Q: The site includes a tryptophan on a strand, close to a threonine-glycine loop. What protein is this?

A: The target is a DUF2442 domain-containing protein from Microvirgula, possibly just one domain of it. Every structure and binding effect here is computed, not measured.

Q: These are the sequences.

Target: MRIQFRLFQSQSTGTPPMTAKLTKVLPLTGKRLIVGFADGVSATVWLDRIDGPHDERFAALVDTALFRAARVDNDRVVWPNGASLAGELLYAQATRRPHTGS

Starting binder, a 91-residue minibinder: LAGMTPEERATAIDMAIFKRQVAASSLAQLERDVAAHRGYLRRYLILMDLYANGFNFPPDEMRDLRANYEVQKELFRHLRAALLRARREHQ

Backbone model:
Amino acid sequence: MRIQFRLFQSQSTGTPPMTAKLTKVLPLTGKRLIVGFADGVSATVWLDRIDGPHDERFAALVDTALFRAARVDNDRVVWPNGASLAGELLYAQATRRPHTGS
Amino acid sequence: LAGMTPEERATAIDMAIFKRQVAASSLAQLERDVAAHRGYLRRYLILMDLYANGFNFPPDEMRDLRANYEVQKELFRHLRAALLRARREHQ
């Protein structure tokens, strides 16, 4: 299991898409996530700054043990309680521009 | 004046939440949590290895990842100590 991430990414087309497939997630302390994508984009995102649903499953992620159980599944970050975040949303966050054309 | 970065402040809060949850945990929950935390530490090591071998590795992100790994090891030691205490009290 330990070496497949790099080999998997090296087989991608290399074409810069409008979005890329989510390939990695690592929960950090402070309710942050490192996310990585097939095109080599990576970023640290803050859970409380993600513009996503405000439901009880997301509120439950204050539980550190539950938050740490995040994994990648089918282009989403998923948690055992059913909370999930779309890879497309995270990619937009990771590549966000603070302003354009001003 | 605390002088903490936002990352340091968020980490301190998260550590406090974790320690409170550990103190309230049953023996059975502690057994499960120790096993789960071992898997979690392994995921850090895998990612740090991937970053160390990647092209265009961002040095600031690696520094933050390493620092966070040290925090996670501290939390693991705390969790294991709680488990060992709980096992003794169960007897």

The first design combines L47F and N68G. In the binder's second helix, Leu47 rests on target Leu26 and Ile34; in its third, Asn68 touches target Leu28 and Thr29, hydrogen-bonding to the latter. Is this a stronger or weaker predicted binder than the start?

A: Weaker. No reliable placement on the target emerges. Glycine gives up the side-chain hydrogen bonding and can destabilize a helix, but either mutation could be responsible. The start remains the incumbent, the design each new one builds on.

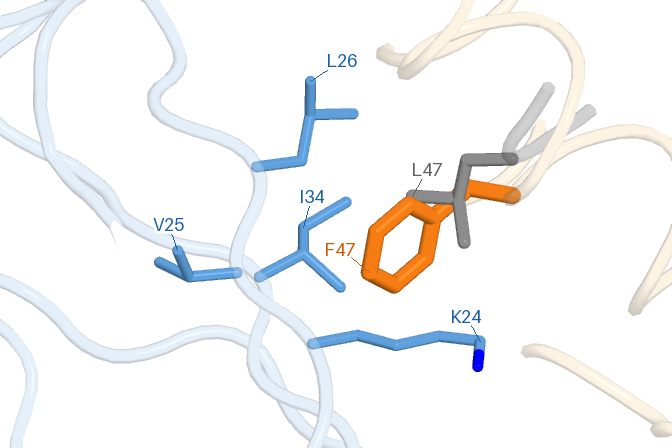
L47F beside target Lys24, Val25, Leu26 and Ile34, with the old side chain gray, the new one orange and target residues blue. Here and below, any dashes link polar atoms that lie close in one sampled model; the text counts only contacts that most of the models share.

Q: Ala10, in the binder's first helix, sits against target Gly30 and Trp46. Is predicted binding improved by A10N?

A: It appears not; binding worsens, and the binder's placement becomes uncertain. A larger, polar side chain probably fits poorly where a methyl group meets the tryptophan ring.

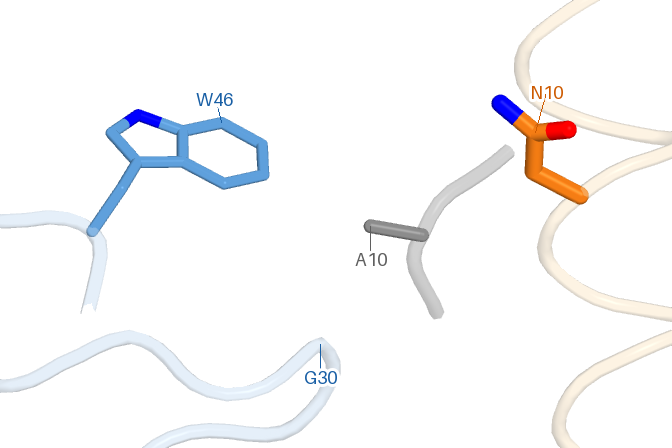
A10N, overlaid on the earlier design's pose, with target Gly30 and Trp46.

Q: Binder His37, in the second helix, lies against target Arg68 and hydrogen-bonds to it. H37Y: keep or toss, going by predicted binding?

A: Keep; it improves greatly, and this becomes the incumbent. Tyr37 stays against Arg68 without the hydrogen bond. A broader aromatic face may suit arginine's flat, charged group better. Elsewhere, binder Arg43 reaches target Arg71 and binder Leu50 reaches target Lys24, while binder Tyr44 and Asn68 lose hydrogen bonds to the target backbone.

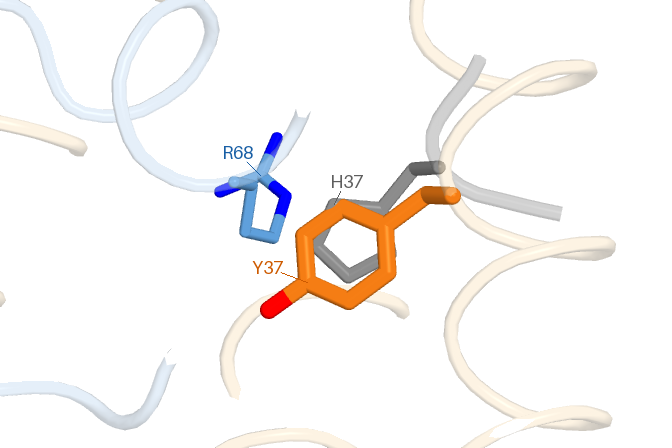
H37Y next to target Arg68.

Q: Binder Asn56, in a loop, grazes target Gly40 and Ser42, and binder Leu65, in the third helix, contacts target Ile34. Would you keep the N56M, L65K variant or drop it?

A: Drop it; predicted binding suffers badly, with no dependable pose. Lysine puts a charge against nonpolar Ile34, a plausible cause, though the methionine's effect is not separated out.

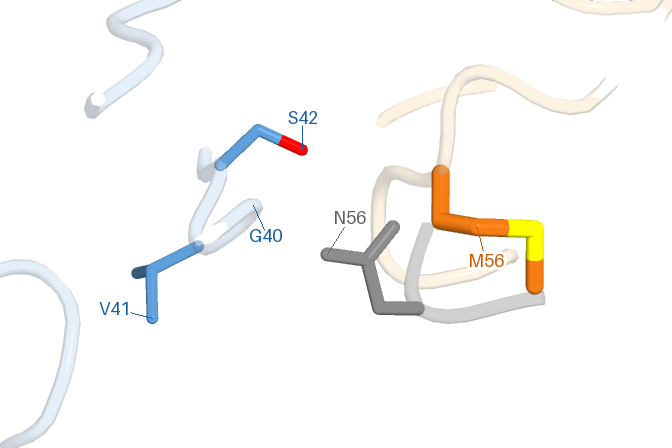
N56M, overlaid on the earlier design's pose, near target Gly40, Val41 and Ser42.

Q: Binder Gln21, in the first helix, brushes target Val62, Asp63 and Thr64. Binder Asp64, in the third, forms a salt bridge with target Arg32. In the model, do Q21D and D64N tighten or loosen the complex?

A: They loosen it sharply. Neither new residue holds a steady contact, and binder Phe18, Leu47 and Tyr51 each lose some packing. Asparagine lacks the charge for the salt bridge, while aspartate brings a negative charge toward target Asp63. Either could hurt.

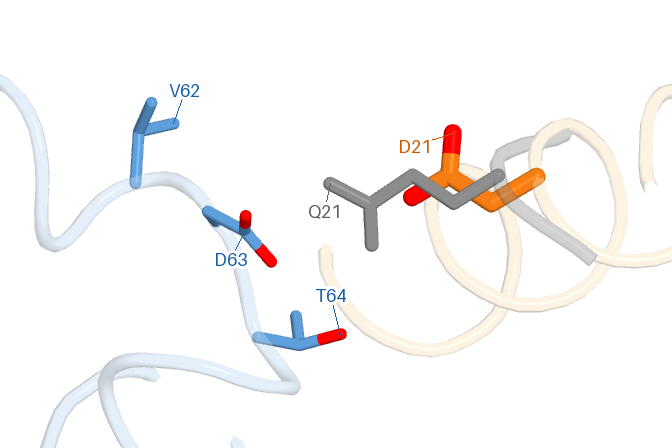
Q21D with target Val62, Asp63 and Thr64.

Q: Binder Asp14, in the first helix, lies on target Thr29 and Gly30, hydrogen-bonds to the Gly30 backbone and pairs with target Lys31. Binder Tyr37 rests on target Arg68. With D14N and Y37A, is predicted binding better, worse or the same?

A: Much worse, and the model cannot place the binder with confidence. A charge and an aromatic ring disappear together, so the cost cannot be divided between them.

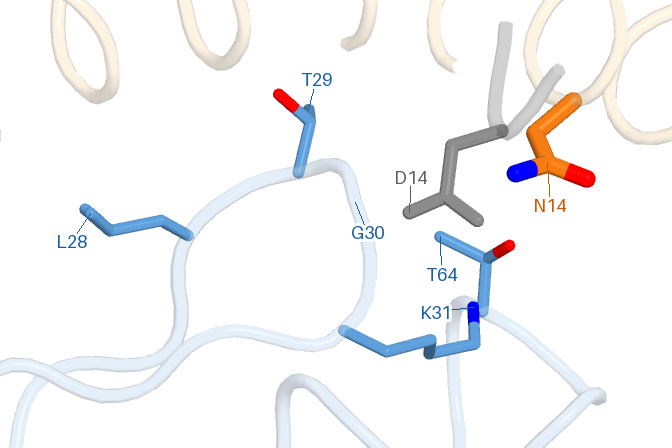
D14N, overlaid on the earlier design's pose, with target Leu28, Thr29, Gly30, Lys31 and Thr64.

Q: Tyr40, in the binder's second helix, touches target Leu26, Pro27 and Arg68 and hydrogen-bonds to the Pro27 backbone. Is the Y40H variant predicted to bind more strongly or more weakly than the incumbent?

A: Far more weakly, with no trustworthy pose. Histidine is shorter and more polar, so it probably cannot both cover that patch and reach the backbone as tyrosine does.

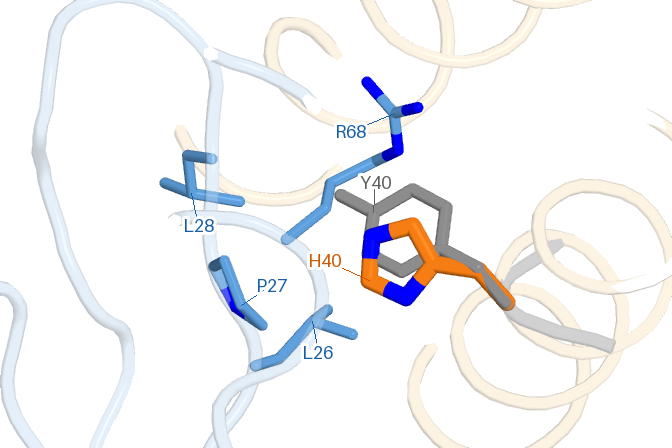
Y40H, overlaid on the earlier design's pose, with target Leu26, Pro27, Leu28 and Arg68.

Q: Binder Glu7, in the first helix, contacts target Arg32 and Trp46. Binder Arg43, in the second, hydrogen-bonds to the backbone of target Val25 and lies against target Arg71 despite their like charges. Do E7K and R43E improve predicted binding?

A: It appears not; it worsens greatly. Lys7 keeps the packing but puts a positive charge near Arg32. Glu43 only skims target Leu26, and its carboxylate cannot donate a hydrogen bond as arginine does. Both may contribute, and new hydrogen bonds from binder Tyr51 and Asn68 do not compensate.

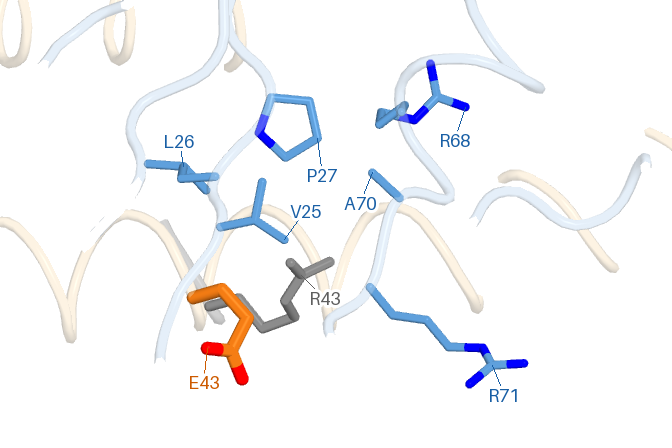
R43E among target Val25, Leu26, Pro27, Arg68, Ala70 and Arg71.

Q: The same binder residues, Glu7 on target Arg32 and Trp46 and Arg43 at the target's Val25 backbone, now change differently. E7P with R43Q: keep or toss?

A: Toss; predicted binding falls steeply and the pose is uncertain. Glutamine may be too short to replace arginine, and proline can disturb a helix. This design alone cannot tell those apart.

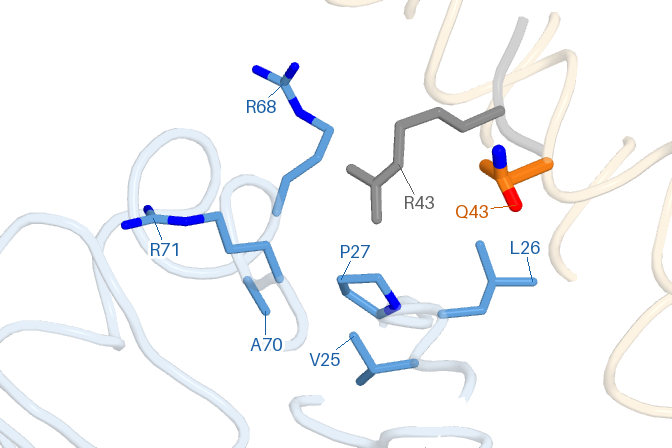
R43Q among target Val25, Leu26, Pro27, Arg68, Ala70 and Arg71.

Q: Binder Thr11, in the first helix, touches and hydrogen-bonds to target Thr29, while binder Asp64 pairs with target Arg32. Would you keep or drop T11Y with D64Y?

A: Drop it; modelled binding suffers severely, and no convincing complex forms. Bulky rings replace small polar groups, probably crowding the Thr29 loop, removing the salt bridge, or both.

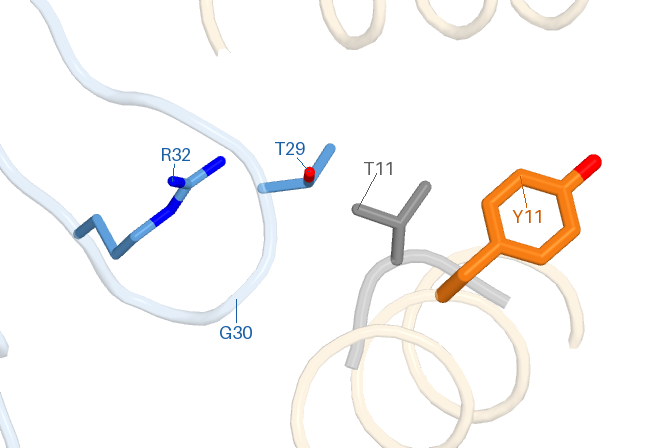
T11Y near target Thr29, Gly30 and Arg32.

Q: Binder Arg43 bonds to the target's Val25 backbone, and binder Leu47 now lies on target Lys24 and Leu26. Do R43D and L47Q tighten or loosen the modelled complex?

A: They loosen it greatly, leaving no reliable pose. Aspartate cannot supply arginine's hydrogen bond, and glutamine makes a nonpolar contact polar. Each Arg43 replacement fares badly, though always alongside another mutation.

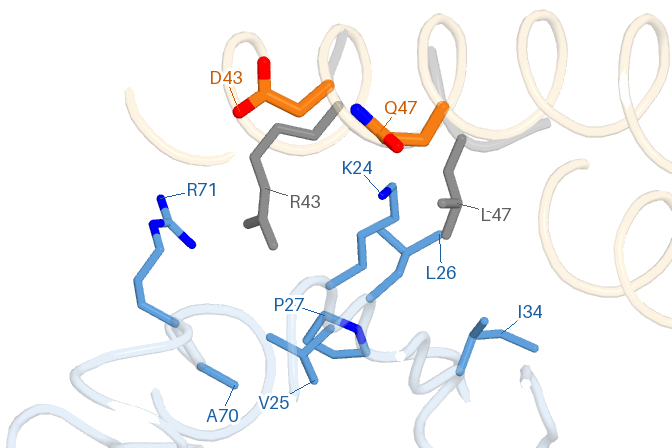
R43D and L47Q, overlaid on the earlier design's pose, with target Lys24, Val25, Leu26, Pro27, Ile34, Ala70 and Arg71.

Q: Binder Asn68 touches target Leu28 and hydrogen-bonds to target Thr29. Is N68Q better, worse or the same for predicted binding?

A: Much worse. Yet Gln68 keeps those contacts and adds packing on Thr29 and a hydrogen bond to its backbone, so the local contacts do not explain the result. Binder Tyr51 and Phe57 leave target Ile34, and binder Arg43 leaves target Arg71, suggesting that the longer side chain shifts how the binder sits.

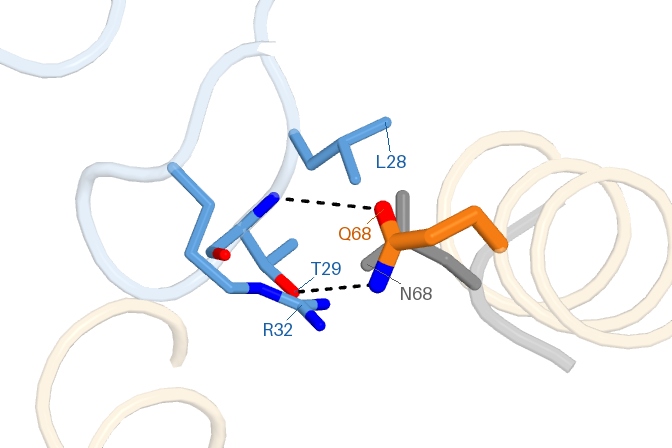
N68Q with target Leu28, Thr29 and Arg32.

Q: In the binder's second helix, Leu47 touches target Lys24 and Leu26, and Leu50 touches that same lysine. Does L47F with L50F give a stronger or weaker predicted binder?

A: Stronger, and it becomes the incumbent. Phe47 spreads across target Lys24, Val25, Leu26 and Ile34, and Phe50 stays on Lys24, though binder Tyr51 leaves Ile34. The rings probably cover these strands more fully, but neither earns sole credit. The earlier loss with L47F may therefore reflect N68G or the different background.

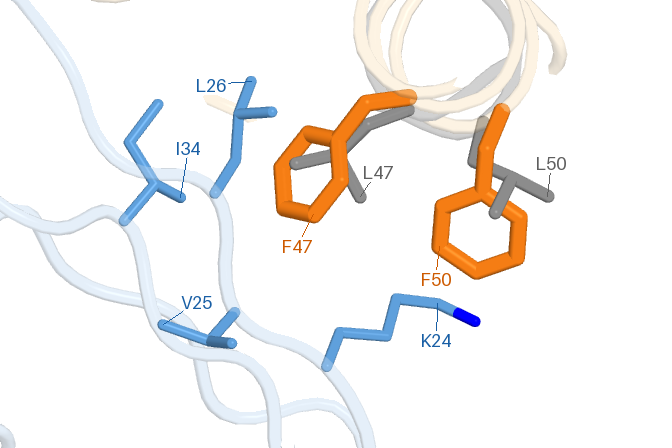
L47F and L50F against target Lys24, Val25, Leu26 and Ile34.

Q: Binder Glu7 contacts target Arg32 and Trp46. Binder Gln72, in the third helix, only grazes target Pro27, Leu28, Thr29 and Arg68. Is predicted binding improved by E7P with Q72E?

A: It appears not; it worsens. Pro7 hardly reaches Trp46, and binder Ala10 comes off that ring. Glu72 gains a salt bridge with target Arg68 and a hydrogen bond to the Thr29 backbone. These may not repay the lost packing or the cost of taking a charge out of water.

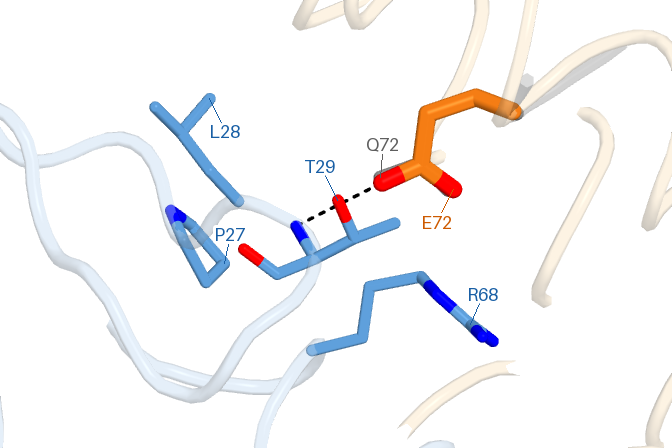
Q72E with target Pro27, Leu28, Thr29 and Arg68.

Q: Binder Met4, in a loop, has no lasting target contact, and Glu7 still lies on target Arg32 and Trp46. M4L with E7P: keep or toss?

A: Either. Predicted binding is about unchanged, so the incumbent stays. Leu4 makes no steady contact, and Pro7 rests on Trp46 without Arg32. Proline seems tolerable this early in the helix, which points toward R43Q and Q72E in the earlier pairings without proving it.

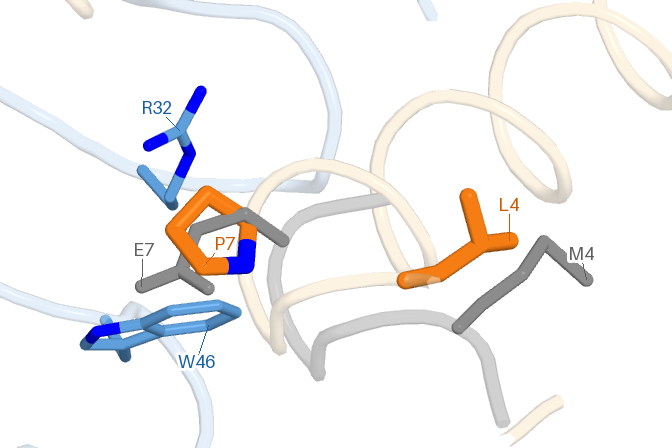
E7P and M4L, with target Arg32 and Trp46.

Q: Binder Asp33, in the second helix, makes no steady target contact, and binder Phe57, in a loop, now just brushes target Ile34 and Ser42. Would you keep or drop D33N with F57L?

A: Keep it; predicted binding improves, making this the incumbent. Asn33 skims target Ala65 and Leu57 skims Ser42, too little to explain the gain. The binder may settle differently: its Gln21 gains a hydrogen bond to the target's Val62 backbone and its Tyr51 one to Ser42. Meanwhile binder Asp14 loses its salt bridge, and Ala10 and Phe18 lose some packing.

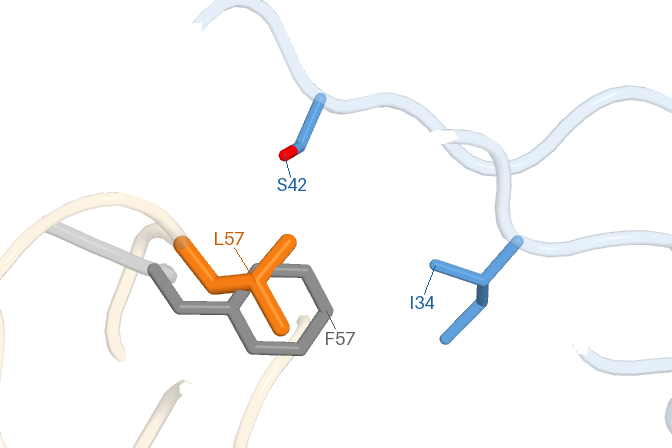
F57L near target Ile34 and Ser42.

Q: Binder Tyr40 covers target Leu26, Pro27 and Arg68 and bonds to the Pro27 backbone. Binder Pro58, in a loop, has no steady contact. Do Y40K and P58Y tighten or loosen the modelled complex?

A: They loosen it greatly. Lys40 keeps only Arg68, placing like charges together, and Tyr58 reaches target His99. Binder Thr11 and Asp14 gain polar contacts while Gln21 loses hydrogen bonds. Given the Y40H result, losing Tyr40 is the likelier cause.

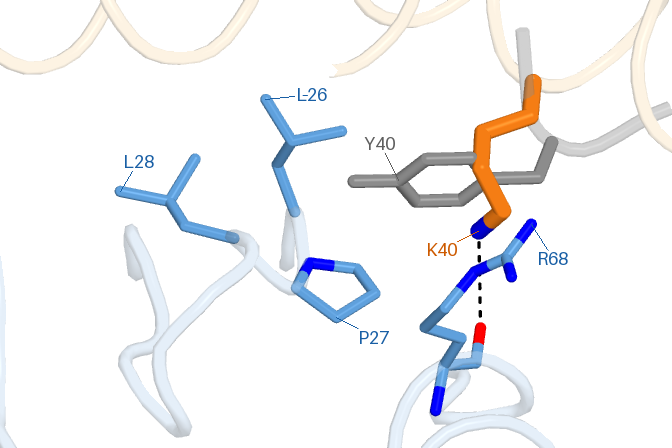
Y40K with target Leu26, Pro27, Leu28 and Arg68.

Q: Which design is best overall?

A: The one carrying H37Y, L47F, L50F, D33N and F57L. It is predicted to bind far better than the start, with a confidently modelled interface.

Final binder: LAGMTPEERATAIDMAIFKRQVAASSLAQLERNVAAYRGYLRRYLIFMDFYANGFNLPPDEMRDLRANYEVQKELFRHLRAALLRARREHQ

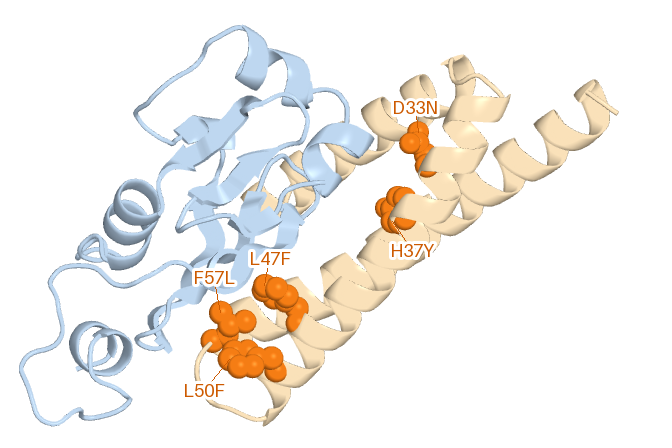
The whole final complex, with the target pale blue, the binder pale orange and side chains that differ from the start as orange spheres.

Q: What does this target want from a binder?

A: The predictions favor an aromatic face on the binder's second helix. Tyr37 and Tyr40 meet target Arg68, with Tyr40 also bonding to the Pro27 backbone; these positions have the clearest support. Tyr44, Phe47 and Phe50 cover the target strands around Lys24, Leu26, Leu28 and Ile34, and binder Leu65 adds nonpolar contact with Ile34.

Around the target's Thr29 loop and Trp46, they favor compact binder residues: Ala10, Thr11, Asp14 and Asn68. Binder Arg43 appears worth keeping as a long donor to the target backbone, and Asp64 as a partner for target Arg32, though that evidence comes from paired mutations. Binder Gln21 and Tyr51 add hydrogen bonds, and position 7 seems more forgiving.

They disfavor replacing Tyr40 with histidine or lysine, putting asparagine at binder position 10, and lengthening Asn68. Less certainly, they disfavor polar or charged side chains at binder positions 47 and 65. An added hydrogen bond or salt bridge is no guarantee of better predicted binding when packing is lost elsewhere.